Picture a phenylalanine on a helix of the target, its flat aromatic ring turned toward the binder like an open hand. Around it lie more greasy side chains, a few histidines, and a strand edge whose backbone is free to pair. That is today's site, on the putative universal stress protein SH1215 from Styela clava.

Target sequence: MAEYTELENQEEDGGLRIMVCVDGSNHADAAFDFYVGNFHRPENRVIFIHVANLIMPSNIYTGGMGVMIPSGPSQDDVQKERKRVKELKEKYHEKCMQMGVKKHEFVAFMEGDHGLGATIVDAAKKRSVNTIVCGCRGLGAIRRTILGSVSDYVLHHSHVPTLICPKKSRN

Our binder is a small protein of 77 residues, and this is the first parent sequence.

Starting binder: DETINIALLAMEDEDKYSFLLVIKKKNNSKEYSASKSKEGAKEAIEFLEELIEERGKRNKTLRMFLKGVKDILKKIQ

Predicted structure:
Amino acid sequence: MAEYTELENQEEDGGLRIMVCVDGSNHADAAFDFYVGNFHRPENRVIFIHVANLIMPSNIYTGGMGVMIPSGPSQDDVQKERKRVKELKEKYHEKCMQMGVKKHEFVAFMEGDHGLGATIVDAAKKRSVNTIVCGCRGLGAIRRTILGSVSDYVLHHSHVPTLICPKKSRN
Amino acid sequence: DETINIALLAMEDEDKYSFLLVIKKKNNSKEYSASKSKEGAKEAIEFLEELIEERGKRNKTLRMFLKGVKDILKKIQ
């Protein structure tokens, strides 16, 4: 039952640890589909990263008898995001099972102080990924300036090889 | 401290294959595009083979990545 532990792991550790950035958009879906159809190998491990995009903590009046209601992400906003993350995790788990991607995991983070791109780059370091896979936002672009701002940031600041996947064309 | 980042973009040109390969080193980049040259994919593949020989020998994960990109470019042709 534990046949594939020690002996098989030595050779399977030669696969890439692939971070795939997902946000529920069609661009992220297309990037994963492109990765699986063109780049994926059975020994690779896919690590899905989702960065939650909650609104900033709001001000809390502490100056005496202020009438301001403490604010921040409401409980409804937090619950909504938790549900969205859960649905996204299940969606990509199902895609992996349907497409034969057996080695996969899903991690969600809150966006850090330096923006979405920086959060992605930092997560890649913390997870020891070998490669980042992101979607492209500018279809048909000849110039790199049409990349989405997040993809452009990751391309310029990543410490690992980065693959920017095109959106699949359907004619 | 040299980082090699590669973007592969399908350019929208109906049924024609197009790609943009960007190799980024700190403050500059090299671009390869099928729409910019008659043999762009072939040139990109040759450049990737050089990178595999020059940089991939000392970095297994980079070698695997570069081979993967090369395989994609071969399919696009």
């Amino acid at each position: 039952m534990a046949e594939y532990t020690e002996l098989e792991n030595q050779e399977e550790d030669g696969g890439l640890r692939i971070m795939v950035c997902v946000d529920g958009s069609n661009h992220a879906d297309a990037a994963f589909d492109f990765y699986v159809g063109n780049f994926h190998r059975p020994e690779n491990r896919v690590i899905f990263i989702h960065v939650a995009n909650l609104i900033m903590p709001s001000n809390i009046y502490t100056g005496g008898m202020g009438v301001m209601i403490p604010s921040g992400p409401s409980q409804d906003d937090v619950q909504k995001e938790r549900k969205r993350v859960k649905e996204l995790k299940e969606k990509y788990h199902e895609k992996c099972m349907q497409m034969g991607v057996k080695k996969h995991e899903f991690v969600a983070f809150m966006e850090g102080d330096h923006g979405l791109g920086a959060t992605i780059v930092d997560a890649a370091k913390k997870r020891s990924v070998n490669t980042i896979v992101c979607g492209c936002r500018g279809l048909g672009a000849i110039r790199r300036t049409i990349l989405g701002s997040v993809s452009d940031y990751v391309l310029h600041h990543s410490h690992v090889p980065t693959l920017i996947c095109p959106k699949k064309s359907r004619n | 401290d040299e980082t090699i980042n590669i973007a592969l973009l399908a350019m929208e040109d109906e049924d024609k294959y197009s790609f943009l390969l960007v190799i980024k080193k700190k403050n500059n980049s090299k671009e390869y595009s099928a729409s910019k040259s008659k043999e762009g994919a072939k040139e990109a593949i040759e450049f990737l083979e050089e990178l595999i020989e020059e940089r991939g020998k000392r970095n297994k994960t980079l070698r695997m990545f570069l081979k993967g990109v090369k395989d994609i470019l071969k399919k696009i042709q």

The ring belongs to target Phe39. In the starting model, the binder's first strand runs along the target strand at Thr162 and Ile164, while its second helix lies over Phe34 and Phe39. Please keep in mind that every structure and outcome here is computed; nothing has been tested at the bench.

## Candidate 1: Ala7Ser and Leu62Met

Two mutations. Binder Ala7, on the first strand, packs against target Leu155 and Ile164. Binder Leu62, on the second helix, only grazes target Pro161. When the pair is modeled, the complex with the target is essentially unaffected, so the parent sequence stays. Ser7 now hydrogen-bonds to the backbone of target Thr162, and Met62 still just grazes Pro161. Perhaps serine's new polar contact makes up for the greasy ones it gives away.

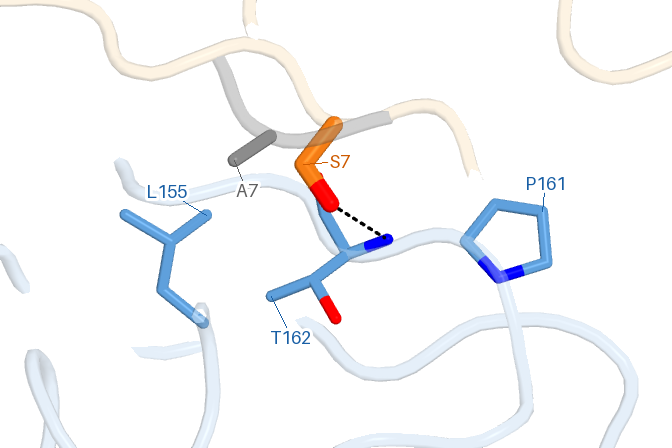
Ala7Ser, with the old side chain in gray, the new one in orange, and target residues Leu155, Pro161 and Thr162 in blue. These views use one predicted model apiece and draw its polar contacts as dashes; the text goes by what most predictions agree on, which may be fewer bonds.

## Candidate 2: Glu14Phe and Gly68Pro

Binder Glu14 sits in a loop and brushes target Asn171. Gly68, on the second helix, brushes target Phe39. Basically, this pair is predicted to push binding nowhere, and the parent sequence is kept. Phe14 finds no lasting partner on the target. Pro68 does pack on Phe39, plausibly because its ring is nonpolar where glycine has no side chain, yet that contact brings no visible gain.

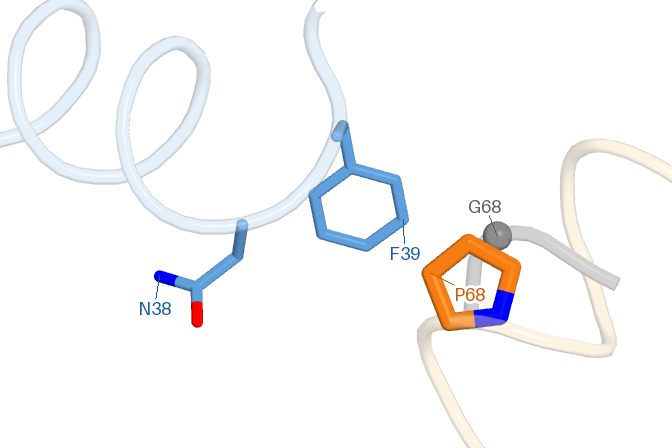
Gly68Pro beside target residues Asn38 and Phe39.

## Candidate 3: Thr3Asn, Phe65Ala and Gly68Leu

Three mutations now. Binder Thr3 rests on target His159. Phe65, in the second helix, packs against Phe39, Thr131, Pro161, Thr162 and Leu163 of the target. Gly68 brushes Phe39. Under this trio, the modeled interface becomes far weaker, and we return to the parent sequence. The model finds no placement it can trust, so there are no new contacts to read. Losing the large aromatic Phe65 is a reasonable suspect, though the three changes are not separated.

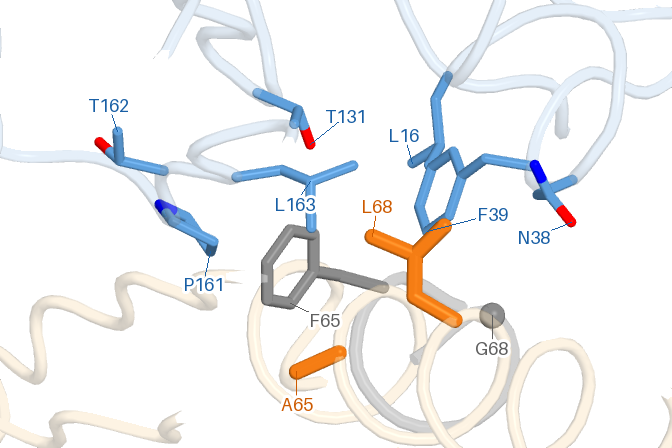
Phe65Ala and Gly68Leu, laid onto the earlier design's pose, near target residues Phe39, Thr131, Pro161 and Leu163.

## Candidate 4: Leu8Ile and Ile72Glu

Binder Leu8 packs on target Phe34, and its backbone pairs with Ile164. Ile72, on the second helix, packs on target Phe34, Asn38 and Phe39. Predicted effect on affinity for the pair: strongly detrimental. The parent sequence stands. Again the binder has no dependable position in the model. Glu72 would put a negative charge next to two aromatic rings, which may be the larger problem, but Leu8Ile cannot be cleared.

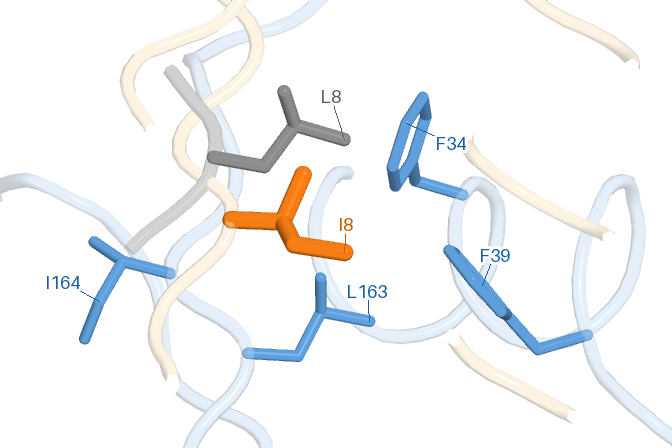
Leu8Ile with target residues Phe34, Phe39, Leu163 and Ile164.

## Candidate 5: Glu12Lys and Ser29Pro

Here both positions, Glu12 at the end of the first strand and Ser29 in a loop, have no lasting contact with the target. Predicted binding after the two mutations is about the same, and the parent sequence continues. Lys12 brushes target Ser169; Pro29 touches nothing. Even a reversal of charge seems to matter little where the side chain has no firm partner.

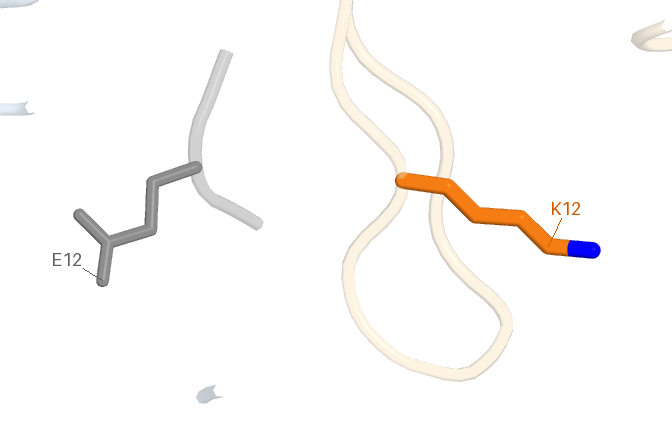
Glu12Lys, with no target residue close enough to be drawn.

## Candidate 6: Thr61Gln and Val69Asn

Binder Thr61, on the second helix, packs on target Leu16 and Asn130. Val69, further along, grazes Phe39 and Leu163. With both mutations in place, the binder is predicted to bind the target far less readily, so the parent sequence is unchanged. No trustworthy pose comes out. Gln61 is bulkier than threonine, and Asn69 is polar beside greasy neighbors; either could hurt, and we cannot say which.

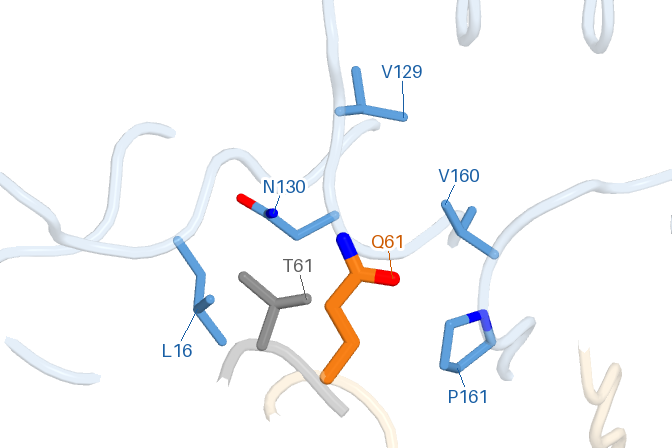
Thr61Gln near target residues Leu16, Asn130 and Pro161.

## Candidate 7: Ala10Gly and Asp15Glu

Binder Ala10, on the first strand, packs on target Pro166. Asp15, in the following loop, touches nothing on the target. When this pair is modeled, the complex is stabilized, and the candidate becomes the new parent sequence. Yet Gly10 loses the proline contact, and Glu15 gains none. Nearby, Leu9 trades target Ile164 for Ile146. The contacts simply don't explain the gain.

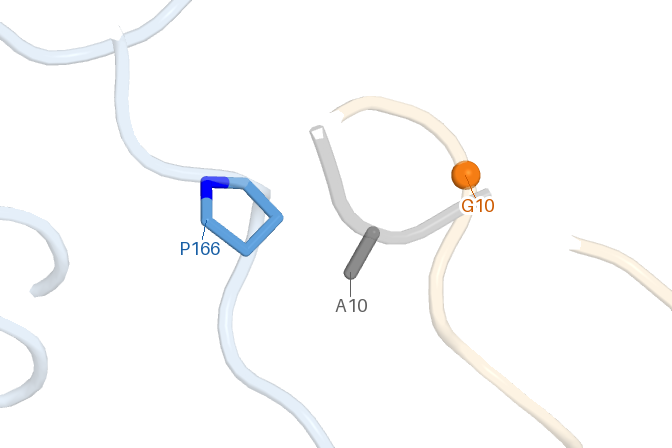
Ala10Gly beside target Pro166.

## Candidate 8: Ala7Val, Lys24Glu and Glu31Ile

In the current parent, binder Ala7 packs on target Leu155 and Ile164, Lys24 on His157, and Glu31 both packs on and hydrogen-bonds to His156. Basically, the three mutations are predicted to leave binding about where it was, and the parent sequence is retained. Val7 keeps both of its contacts, Glu24 brushes His156, and Ile31 touches nothing. The pose shifts: Met64 gains target Ile18 and Phe39, while Val22 loses Leu155 and His156. Those gains and losses may roughly cancel.

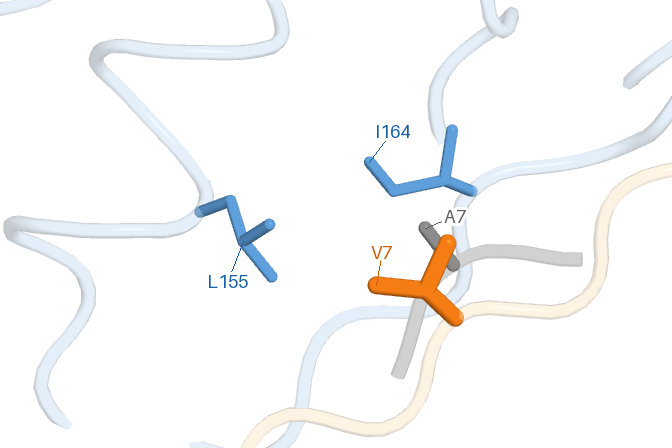
Ala7Val with target residues Leu155 and Ile164.

## Candidate 9: Asn5Gln, Ile6Lys and Ile72Glu

Binder Asn5 uses its side chain to hydrogen-bond to the backbone of target Leu155 and Thr162. Ile6 pairs through its own backbone with Thr162 and Ile164. Ile72 packs on Phe34 and Asn38. Under these mutations, the interface is expected to become much weaker, and the parent sequence holds. The model cannot place the binder with confidence. Glu72 again sets a charge against a greasy patch, a likely contributor, but two strand residues change with it.

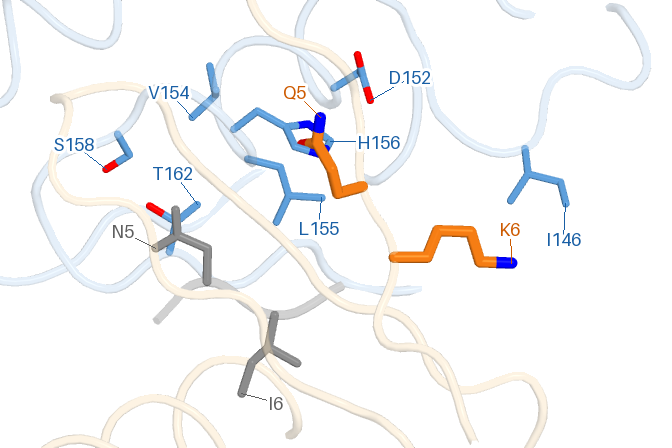
Asn5Gln and Ile6Lys, laid onto the earlier design's pose, near target residues Leu155, Ser158 and Thr162.

## Candidate 10: Leu8His and Val22Ala

Binder Leu8 packs on target Phe34 and Leu163 while its backbone pairs with Ile164. Val22, on the second strand, packs on Leu155 and His156. Predicted effect on affinity: detrimental, and by a wide margin. The parent sequence remains. There is no reliable pose to inspect. Histidine is more polar than leucine, a poor match for Phe34 and Leu163, although the trimmed Val22 may share the blame.

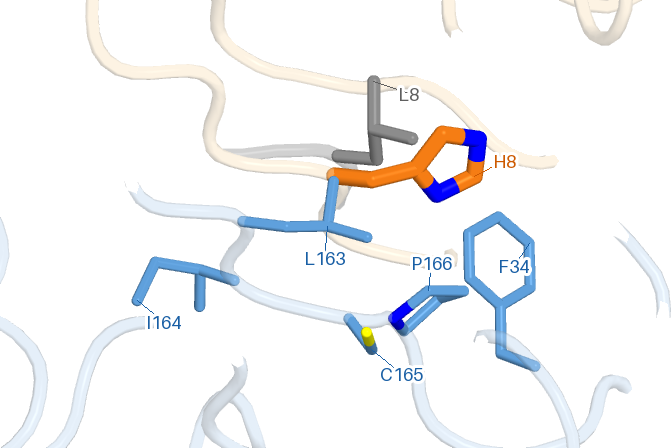
Leu8His with target residues Phe34, Leu163 and Ile164.

## Candidate 11: Thr3Pro and Asn5Ser

Binder Thr3 packs on target His159 and Val160. Asn5 still hydrogen-bonds to the backbone of Leu155 and Thr162. Binding after this pair is predicted to be weaker, so the parent sequence stays. Pro3 keeps His159 only. Ser5 bonds to the backbone of Leu155 and Ser158 but loses Thr162. Serine is shorter than asparagine, which may be why it holds less of the strand.

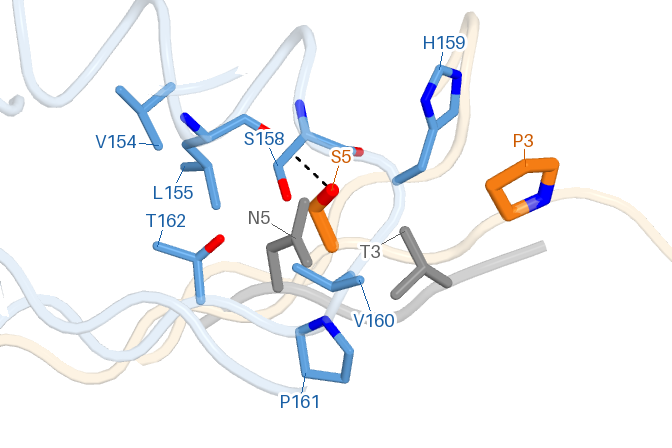
Thr3Pro and Asn5Ser near target residues Leu155, Ser158, His159 and Thr162.

## Candidate 12: Gly10Ala, Arg58Phe and Asp71Asn

Gly10Ala restores the original alanine. In the parent, none of these three binder residues, Gly10, Arg58 in a loop or Asp71 on the second helix, has a lasting target contact. With the trio in place, the binder is predicted to bind the target more readily, and this becomes the parent sequence. Phe58 packs on target Val160 and Pro161, Asn71 hydrogen-bonds to the backbone of Asn38, and Ala10 brushes Pro166. A greasy ring meeting greasy neighbors is a sensible part of the story, but the three are not tested apart.

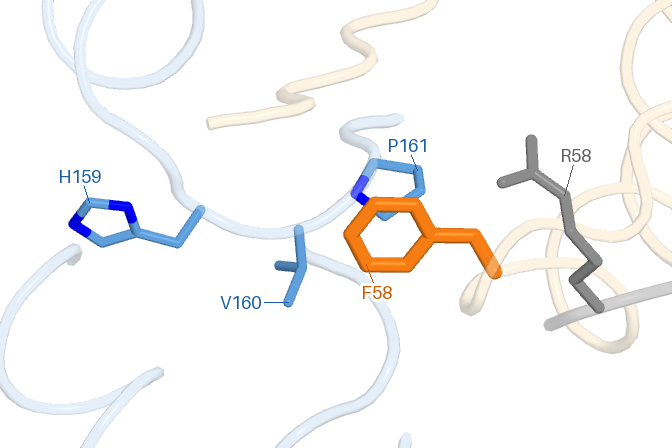
Arg58Phe with target residues His159, Val160 and Pro161.

## Candidate 13: Thr3Pro and Ile4Val

In this parent, binder Thr3 only grazes target His159, and Ile4 has no steady contact. When the two mutations are modeled, the complex is practically unaffected, and the parent sequence carries on. Pro3 still grazes His159; Val4 brushes Ser158, His159 and Val160. With so little contact before or after, there is little for either change to disturb.

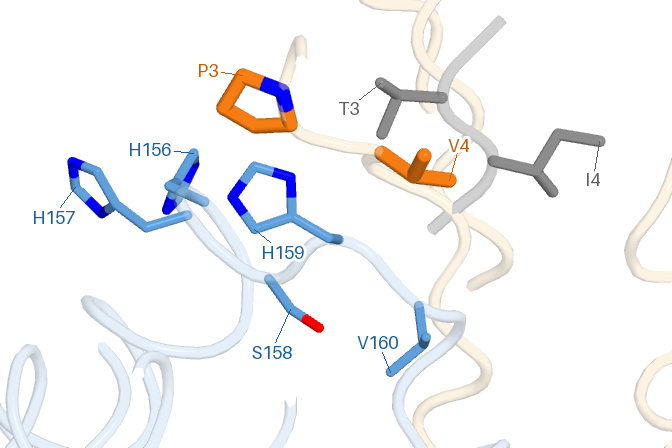
Thr3Pro and Ile4Val near target residues Ser158, His159 and Val160.

## Candidate 14: Lys60Tyr and Asn71Ser

Binder Lys60, at the start of the second helix, brushes target Glu12, Gly14 and Leu16. Asn71 hydrogen-bonds to the backbone of Asn38. Basically, this pair is predicted to push binding sharply downward, and the parent sequence is kept. Tyr60 brushes Glu11, Gly14 and Leu16, while Ser71 has no steady contact. Phe58 also loses Val160 and Pro161. Tyrosine lacks lysine's positive charge beside those acidic residues, one possible reason; the lost Asn71 bond is another change we can't separate from it.

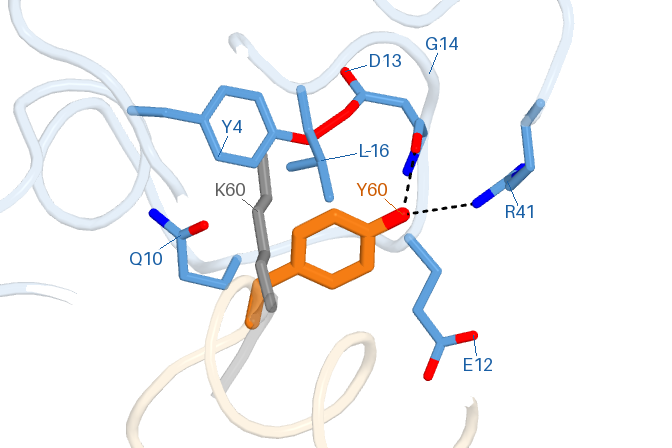
Lys60Tyr with target residues Glu12, Gly14, Leu16 and Arg41.

## Candidate 15: Leu9Val and Lys60Arg

Binder Leu9, on the first strand, grazes target Ile164. Lys60 brushes Glu12, Gly14 and Leu16. Under these mutations, the modeled interface becomes stronger, and the candidate is the new parent sequence. Val9 now packs on Ile164. Arg60 hydrogen-bonds to the backbone of Gly14 and Gly15 and packs on Leu16. Arginine keeps the positive charge and adds hydrogen-bonding capacity, which may help, though Leu9Val could contribute too.

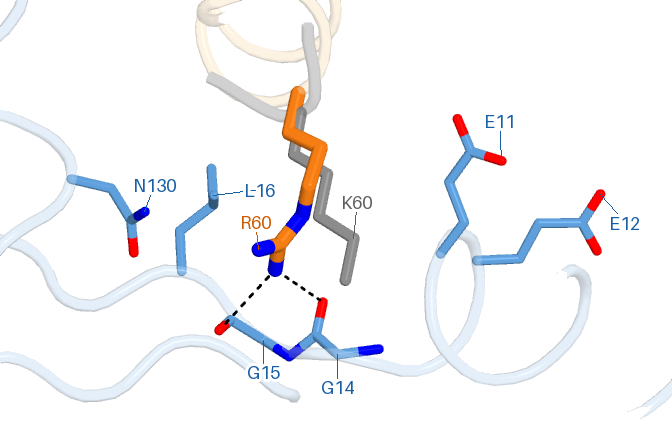
Lys60Arg with target residues Glu12, Gly14, Gly15 and Leu16.

## Candidate 16: Met11Gly and Ser18Asp

Binder Met11, on the first strand, packs on target Leu139 and Ile146. Ser18, on the second strand, touches nothing on the target. Predicted effect on affinity: detrimental. The parent sequence is unchanged. Gly11 merely brushes Pro166 and Lys167, and Asp18 makes no steady contact. Removing methionine's greasy side chain is the likelier cause, but the pair is untested in halves.

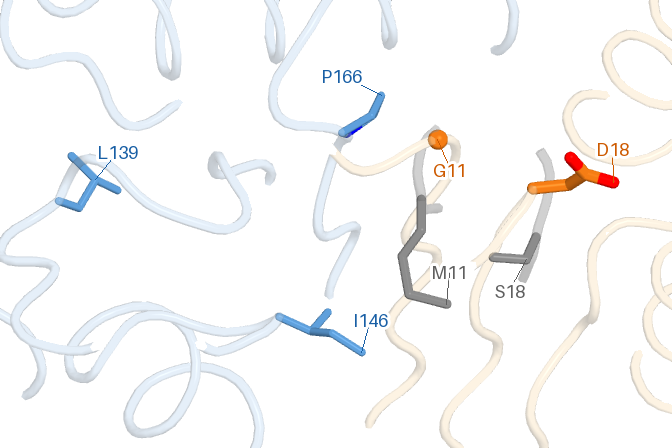
Met11Gly and Ser18Asp with target residues Leu139, Ile146 and Pro166.

## Where the parent sequence ends up

The overall best is candidate 15, predicted to be far better than the starting binder. It carries Leu9Val, Asp15Glu, Arg58Phe, Lys60Arg and Asp71Asn, with alanine back at position 10.

Final binder: DETINIALVAMEDEEKYSFLLVIKKKNNSKEYSASKSKEGAKEAIEFLEELIEERGKFNRTLRMFLKGVKNILKKIQ

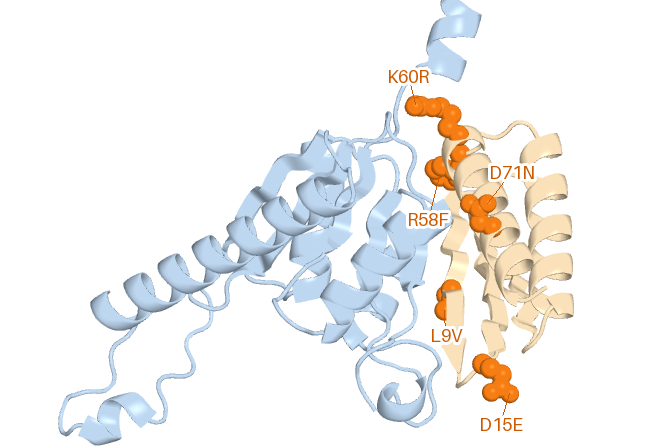
The whole final complex, with the target in pale blue, the binder in pale orange, and the side chains that differ from the start as orange spheres.

## What this target wants

The predictions favor a binder with two working faces. On the first strand, Ile6 and Leu8 pair through their backbones with the target strand at Thr162 and Ile164. Leucine looks best at position 8: isoleucine and histidine both fare far worse, though each arrives with a second change. Asparagine is favored at position 5, where its side chain reaches target backbone, and a greasy residue at 11, facing Leu139 and Ile146.

On the second helix, Met64, Phe65 and Ile72 cover the patch around Phe39. Keep those greasy. Glutamate at 72 appears in two failed models, never alone. Just before the helix, an aromatic at 58 suits Val160 and Pro161. At 60, favor a positive charge, ideally arginine. Threonine fits at 61, and asparagine at 71 can hold the backbone of Asn38.

Other positions look forgiving: 7 accepts serine or valine, and 12 accepts lysine, with little predicted change. So spend your effort on the greasy core and the strand pairing, avoid charge or lost bulk there, and remember that most of these mutations were modeled in company.